Client: The target is a bacterial leucine rich repeat variant: MIDNIKEYIKLADSDDLEDNNRTKIEQLSSEVISEIIHNYPERKAWLVHNKYIPIDVLKLLCKDKNSDVRFTVAMKNKNDRYIFEILMNDPDFSIRMAVVRNKRIPIDLLKKMVNDKDDEISKEAMRILKLRDSAL
The starting minibinder is: DDDDDDDDDEYEERLREIIQLYDEMEKIVEKLKKKGGSSSKEKENFIREFWRKHNKPSEEFDDDDDDDNDEYAAVWSGFRSAILSR

Structure prediction before any mutation:
Amino acid sequence: MIDNIKEYIKLADSDDLEDNNRTKIEQLSSEVISEIIHNYPERKAWLVHNKYIPIDVLKLLCKDKNSDVRFTVAMKNKNDRYIFEILMNDPDFSIRMAVVRNKRIPIDLLKKMVNDKDDEISKEAMRILKLRDSAL
Amino acid sequence: DDDDDDDDDEYEERLREIIQLYDEMEKIVEKLKKKGGSSSKEKENFIREFWRKHNKPSEEFDDDDDDDNDEYAAVWSGFRSAILSR
């Protein structure tokens, strides 16, 4: 567990890829997460890559003003329906494209994305629906 | 014995894919720098082209907690950020 913000920053900013990886694969204390959200907003996108990040933190960050943060949440495999419902309606097409391609999207939400205003997202939703039906 | 080779081949293929993504990202970013400024539409087009070429969904949906997506997600997030900041 990483429970000290100084340790987190040292690992995240290290030139050693194993140190960087520790910030992704070790649990972070609620204090470290809170420090990043409130005092280190430039690190929020990296925080999302943590394997053990609480879903409630993802729910907060999926509404972040920074589209980089929202995009990184959209790429997360452990998103729940609440997050998908928000991000599938995001004004940024790249976030909606990440949602369409997320393997965890509920099939009924994916069906709604067939009606997306962006032709590429609509076509991708149809393509993935066909693939998921064929896997049955 | 041969099973170890299969695991190494999968790891090497993923590593090669990640390196190729970084190489292509760098080329795109360099093209944007040489233009001296790009419209939001041009940036959007680069992001779309990159997504078409490299962002196919996995046919395997069994690997729920895999770090594969996290490494790939880090590359994509970095690329998108680099494009939008230019």
């Amino acid at each position: 567990m990483i429970d000290n913000i100084k340790e987190y920053i040292k690992l995240a900013d290290s030139d050693d890829l194993e140190d960087n990886n520790r910030t992704k694969i070790e649990q972070l204390s609620s204090e470290v997460i809170s420090e990043i959200i409130h005092n280190y907003p430039e690190r929020k996108a990296w925080l999302v890559h943590n394997k053990y990040i609480p879903i409630d933190v993802l729910k907060l960050l999926c509404k972040d003003k920074n589209s980089d943060v929202r995009f990184t949440v959209a790429m997360k495999n452990k998103n729940d329906r609440y997050i998908f419902e928000i991000l599938m309606n995001d004004p940024d097409f790249s976030i909606r494209m990440a949602v369409v391609r997320n393997k965890r999207i509920p099939i009924d939400l994916l069906k709604k994305m067939v009606n997306d205003k962006d032709d590429e997202i609509s076509k991708e939703a149809m393509r993935i629906l066909k693939l998921r039906d064929s896997a049955l | 014995d041969d099973d170890d080779d299969d695991d190494d081949d999968e790891y090497e293929e993923r590593l090669r894919e990640i390196i190729q993504l970084y190489d292509e990202m760098e080329k795109i970013v360099e093209k944007l720098k040489k233009k001296g400024g790009s419209s939001s539409k041009e940036k959007e087009n680069f992001i779309r082209e990159f997504w078409r070429k490299h962002n196919k969904p996995s046919e395997e949906f069994d690997d729920d907690d895999d770090d594969d997506n996290d490494e790939y997600a880090a590359v994509w997030s970095g690329f998108r950020s680099a494009i939008l900041s230019r």

Consultant: The structures and outcomes here are all computed, so experiments might show different effects on binding.

Client: What happens with W76→M in the binder?

Consultant: W76, in the third helix, rests against target F71 and M75. Computed binding stays about level, so we keep the starting sequence as the working design. Methionine reaches the same residues, while binder E71 gains a salt bridge to target K24 and binder Y72 meets M75. A flexible hydrophobic side chain seems an adequate substitute here.

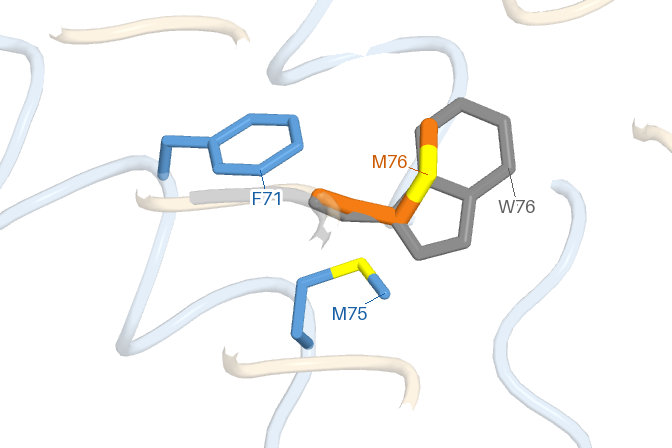
W76→M beside target F71 and M75, with the old side chain gray, the new one orange and target residues blue. Dashes in these pictures mark polar contacts in a single prediction; the text counts only contacts that most of the models share.

Client: How about R48→P + D66→S + A73→L?

Consultant: R48, in the second helix, lies against target F93 and forms salt bridges with D118 and E120. In the third helix, D66 grazes target N77 and A73 sits on M75. This candidate ranks lower, with no reliable binding pose. Proline removes the positive charge and tends to break helices, making it a plausible cause, but the edits cannot be separated.

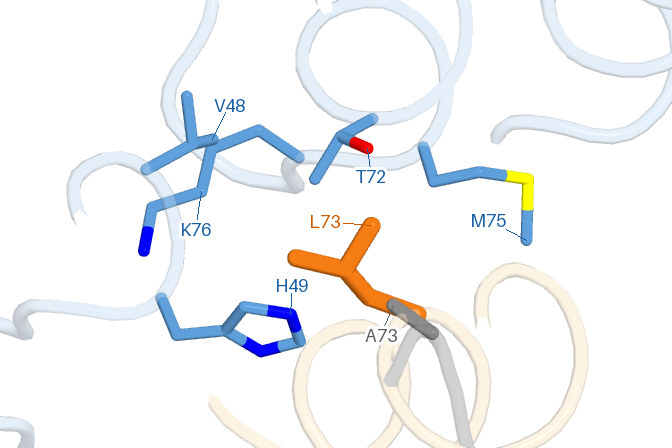
A73→L with target H49, T72, M75 and K76.

Client: What does A74→L do?

Consultant: A74, in the third helix, only brushes target H49. The candidate ranks about the same and is not adopted. Leucine extends to target W46 and H49, so there is apparently room for it, though the added contact brings no clear benefit.

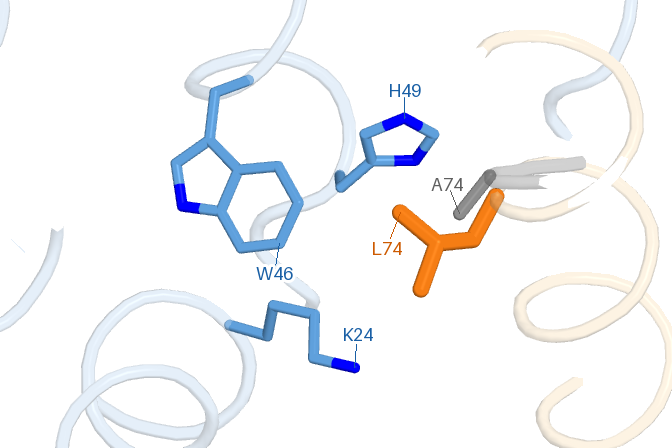
A74→L near target K24, W46 and H49.

Client: And N55→P + S58→G + A74→L?

Consultant: In the loop between the second and third helices, N55 leans on target R101 and S58 has no lasting contact. A74 again just reaches H49. The combination is predicted to stabilize the complex and becomes the working design. L74 meets target K24, W46 and H49, P55 hardly touches R101, and G58 makes no steady contact. Since leucine alone was neutral, the loop edits probably contribute, perhaps because rigid proline and flexible glycine favor a suitable turn.

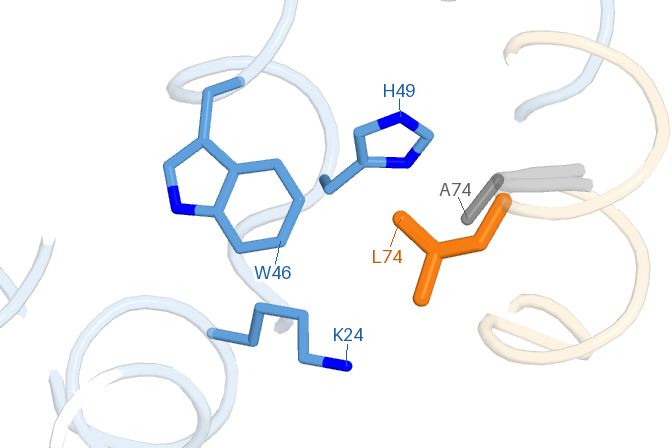
A74→L in the combined candidate, with target K24, W46 and H49.

Client: What about R52→Y?

Consultant: R52 forms a salt bridge from the second helix to target E120. Computed binding goes down. Tyrosine only skims target R101, and a neutral ring probably cannot make up for the lost charge pairing.

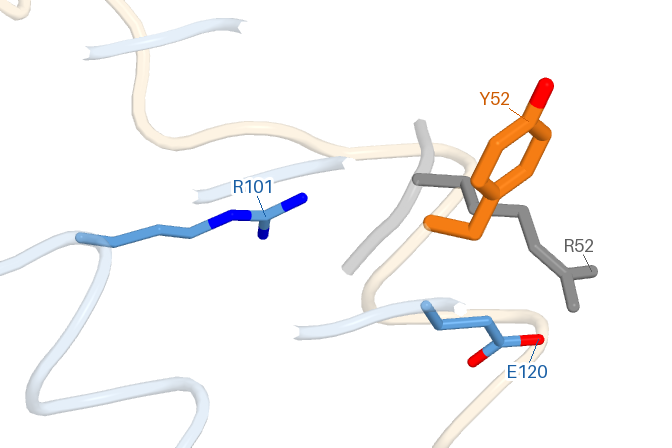
R52→Y with target R101 and E120.

Client: How does E44→N fare?

Consultant: E44, also in the second helix, lies against target F93. The candidate underperforms in silico. Asparagine makes no persistent contact, and binder I47 loses F93 too. The shorter side chain, which is also less suited to a helix, may loosen this edge of the interface.

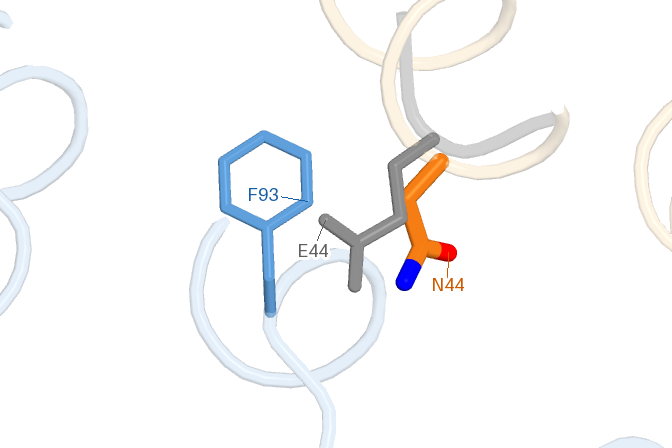
E44→N beside target F93.

Client: What is predicted for R48→S?

Consultant: R48 packs against target F93 and E120 while pairing its charge with D118 and E120. The edit is predicted to destabilize the complex severely, and no dependable pose emerges. Serine has neither the length to cover the aromatic ring nor the charge to engage the acids, which likely explains the loss.

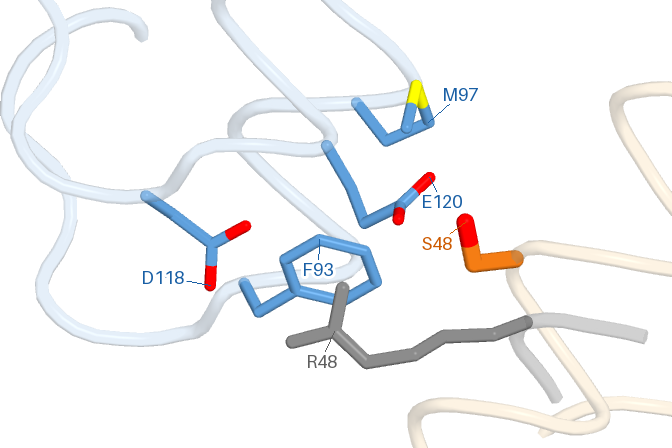
R48→S with target F93, M97, D118 and E120.

Client: And R80→M?

Consultant: From the third helix, R80 hydrogen-bonds to target S67 and S94, packs against S67 and F71, and forms salt bridges with target D68 and D92. Computed binding drops sharply, leaving the binder's placement uncertain. Methionine is long but lacks arginine's charged, hydrogen-bonding tip, which this polar site appears to need.

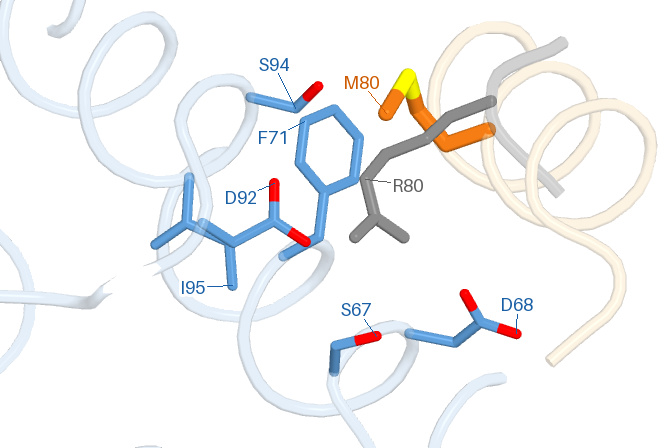
R80→M among target S67, D68, F71, D92 and S94.

Client: What comes of I47→R + E59→D + D63→M?

Consultant: I47 rests on target F93. In the loop, E59 pairs with target R127 while lying near the like-charged E124, and D63 grazes K103. The candidate ranks far lower and has no trustworthy pose. Putting a charge at a hydrophobic contact or shortening a salt-bridging side chain could each hurt, but no edit can be singled out.

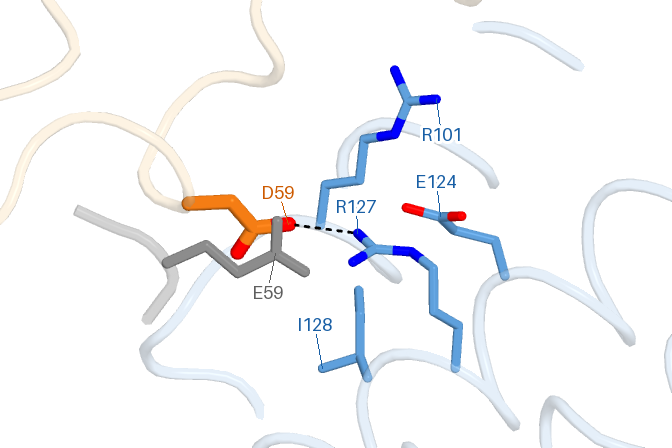
E59→D with target R101, E124, R127 and I128.

Client: How about E44→N + R48→S + S77→W?

Consultant: E44 and R48 both touch target F93, and R48 also pairs with D118 and E120. S77, in the third helix, sits against target F71 and hydrogen-bonds to T72. This candidate underperforms badly in silico, without a convincing pose. R48→S did comparable damage alone and E44→N also hurt, so we learn little about whether tryptophan fits.

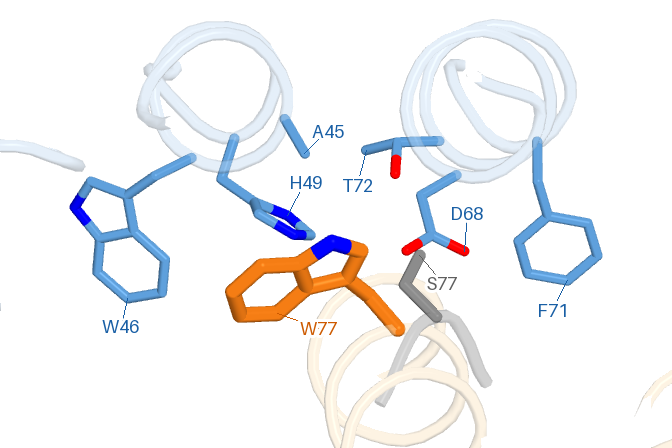
S77→W with target W46, H49, D68, F71 and T72.

Client: What about I47→S + D66→E + Y72→I?

Consultant: I47 packs against target F93, while D66 lightly touches R104 and Y72 lightly touches M75. Computed binding falls steeply, and the predictions settle on no clear pose. Serine gives up hydrophobic bulk and isoleucine an aromatic ring, either of which might matter, though their effects are confounded.

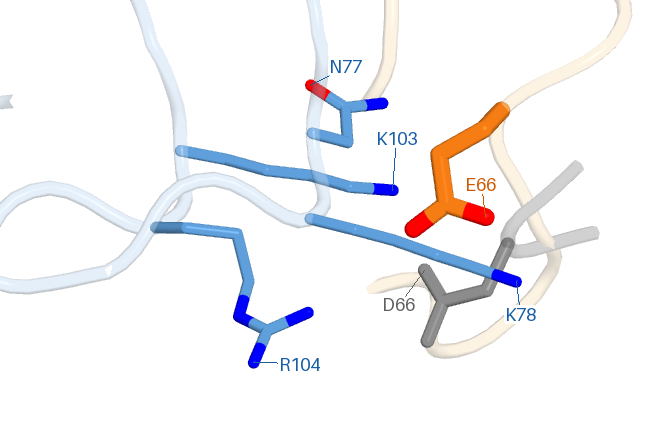
D66→E, with the variant laid onto the earlier design's pose, near target N77, K78, K103 and R104.

Client: What happens with D68→V in the binder?

Consultant: Binder D68, in the third helix, has no lasting contact with the target. The candidate ranks higher and becomes the working design. Valine makes no steady contact either, but binder H54 gains a backbone hydrogen bond to target R101, and N69 bonds to the backbone of M75, while L74 loses K24. The effect looks indirect. Removing a charge from this very acidic stretch may ease repulsion within the binder.

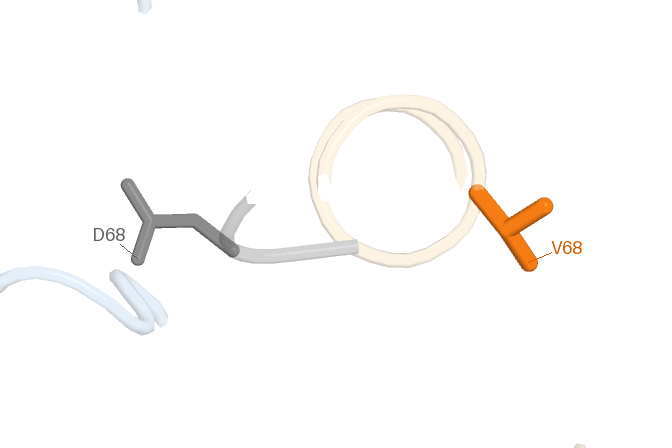
D68→V, with the old binder laid onto the new pose and no target residue close enough to draw.

Client: And D62→G?

Consultant: D62, in the loop, barely reaches target K103. The edit is predicted to stabilize the complex substantially, so it joins the working design. G62 makes a backbone hydrogen bond to K103, and neighboring D63 now packs against target R104. Glycine allows backbone angles that other residues resist, which may let the loop settle against these basic residues.

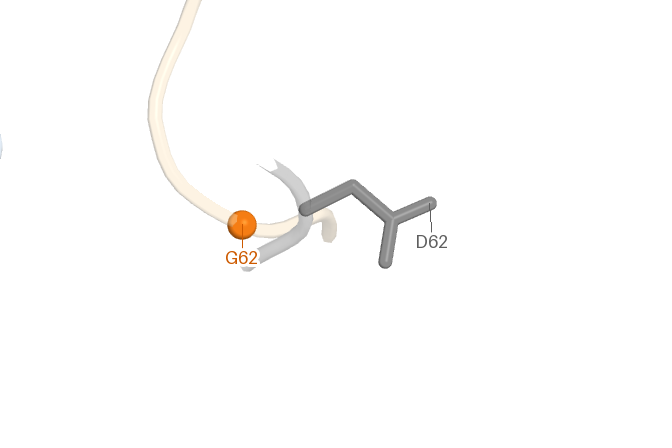
D62→G, with no target residue close enough to draw.

Client: How does E10→A + W51→F + F61→Y do?

Consultant: E10, in the first helix, has no steady target contact, and F61 in the loop brushes K103. W51, in the second helix, nestles among target F71, F93, M97, A98 and R101, with a backbone hydrogen bond to R101. The candidate ranks far lower. F51 keeps that bond and reaches S94 but loses F93 and A98, while A10 and Y61 make no lasting contact. Binder E44 and I47 pick up F93 and K56 meets R101, but D63, D64 and N69 lose interactions with target R104, K103 and N77, respectively. The smaller ring may fill the site poorly and shift the binder, though that edit is not isolated.

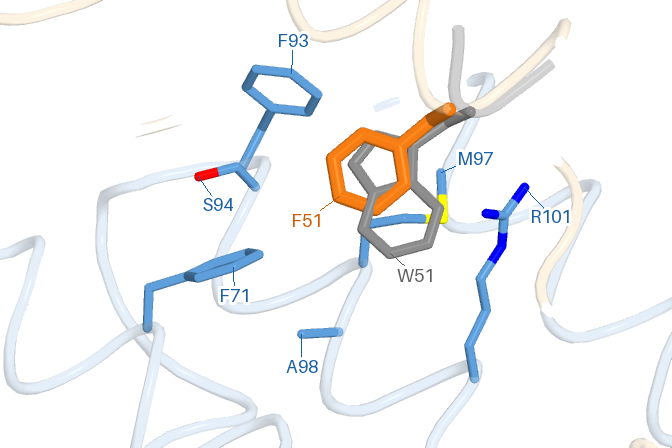
W51→F among target F71, F93, S94, M97, A98 and R101.

Client: What about F61→Y + N69→D + W76→M?

Consultant: F61 grazes target K103, and W76 lies on F71 and M75. N69, in the third helix, hydrogen-bonds to target N77 and the backbone of M75. Computed binding goes down a long way. Y61 and M76 keep the old contacts. D69 retains N77 and gains a salt bridge to K103, but loses the M75 bond. Binder H54 and G58 lose backbone bonds to R101 and K103, and F93 touches E44 instead of W51. Aspartate cannot donate a hydrogen bond as asparagine does, making it a suspect, although W76→M was neutral only in an earlier design.

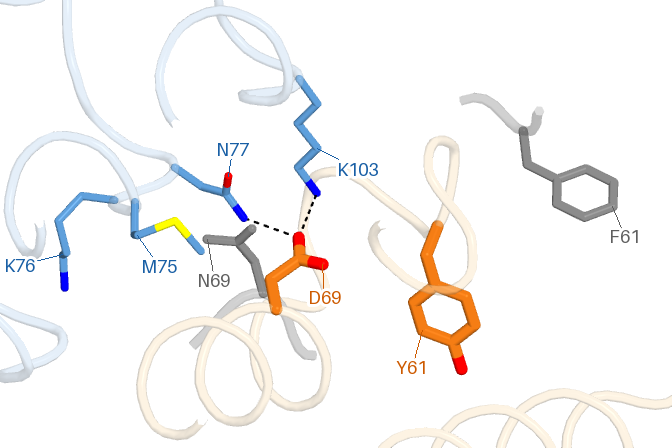
N69→D and F61→Y with target M75, K76, N77 and K103.

Client: And F61→Y alone?

Consultant: F61 has only that glancing contact with target K103. The candidate performs about equally in silico, so the working design stands. Tyrosine makes no steady contact. This suggests the previous large losses came from the accompanying edits, or from their combination with it.

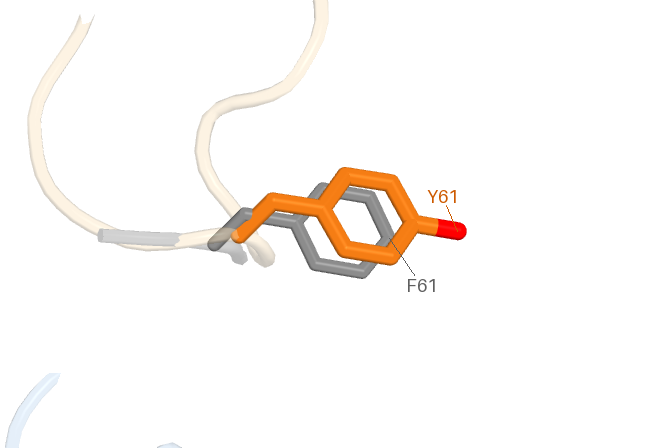
F61→Y, with no target residue close enough to draw.

Client: Which design is best overall, and what does this target want?

Consultant: The best carries N55→P + S58→G + D62→G + D68→V + A74→L and ranks far above the start, with a confidently predicted interface: DDDDDDDDDEYEERLREIIQLYDEMEKIVEKLKKKGGSSSKEKENFIREFWRKHPKPGEEFGDDDDDVNDEYALVWSGFRSAILSR

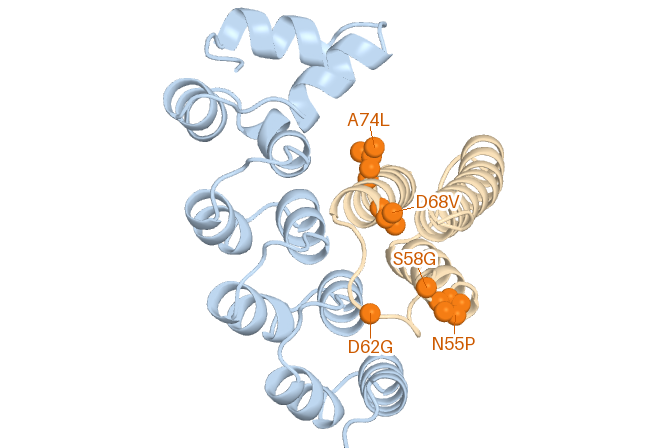
The final complex, with the target pale blue, the binder pale orange and side chains that differ from the start as orange spheres.

Consultant: The predictions favor arginines at binder positions 48 and 52, facing the target's D118 and E120 patch, and at 80, facing target D68 and D92. Between these acidic sites, target F71, M75, F93 and M97 suit hydrophobic side chains: probably tryptophan at 51, and tryptophan or methionine at 76. Binder S77 and S81 add hydrogen bonds to target T72 and D68, and position 69 seems to prefer a hydrogen-bond donor.

In the loop, the predictions favor glycine at 62, with binder D63, D64 and nearby D66 pairing with target K103 and R104. Valine beats aspartate at binder 68, and 61 tolerates either aromatic tried. They argue against removing any of those arginines or swapping E44 for asparagine and, less certainly, against replacing I47, shrinking W51 or making N69 acidic.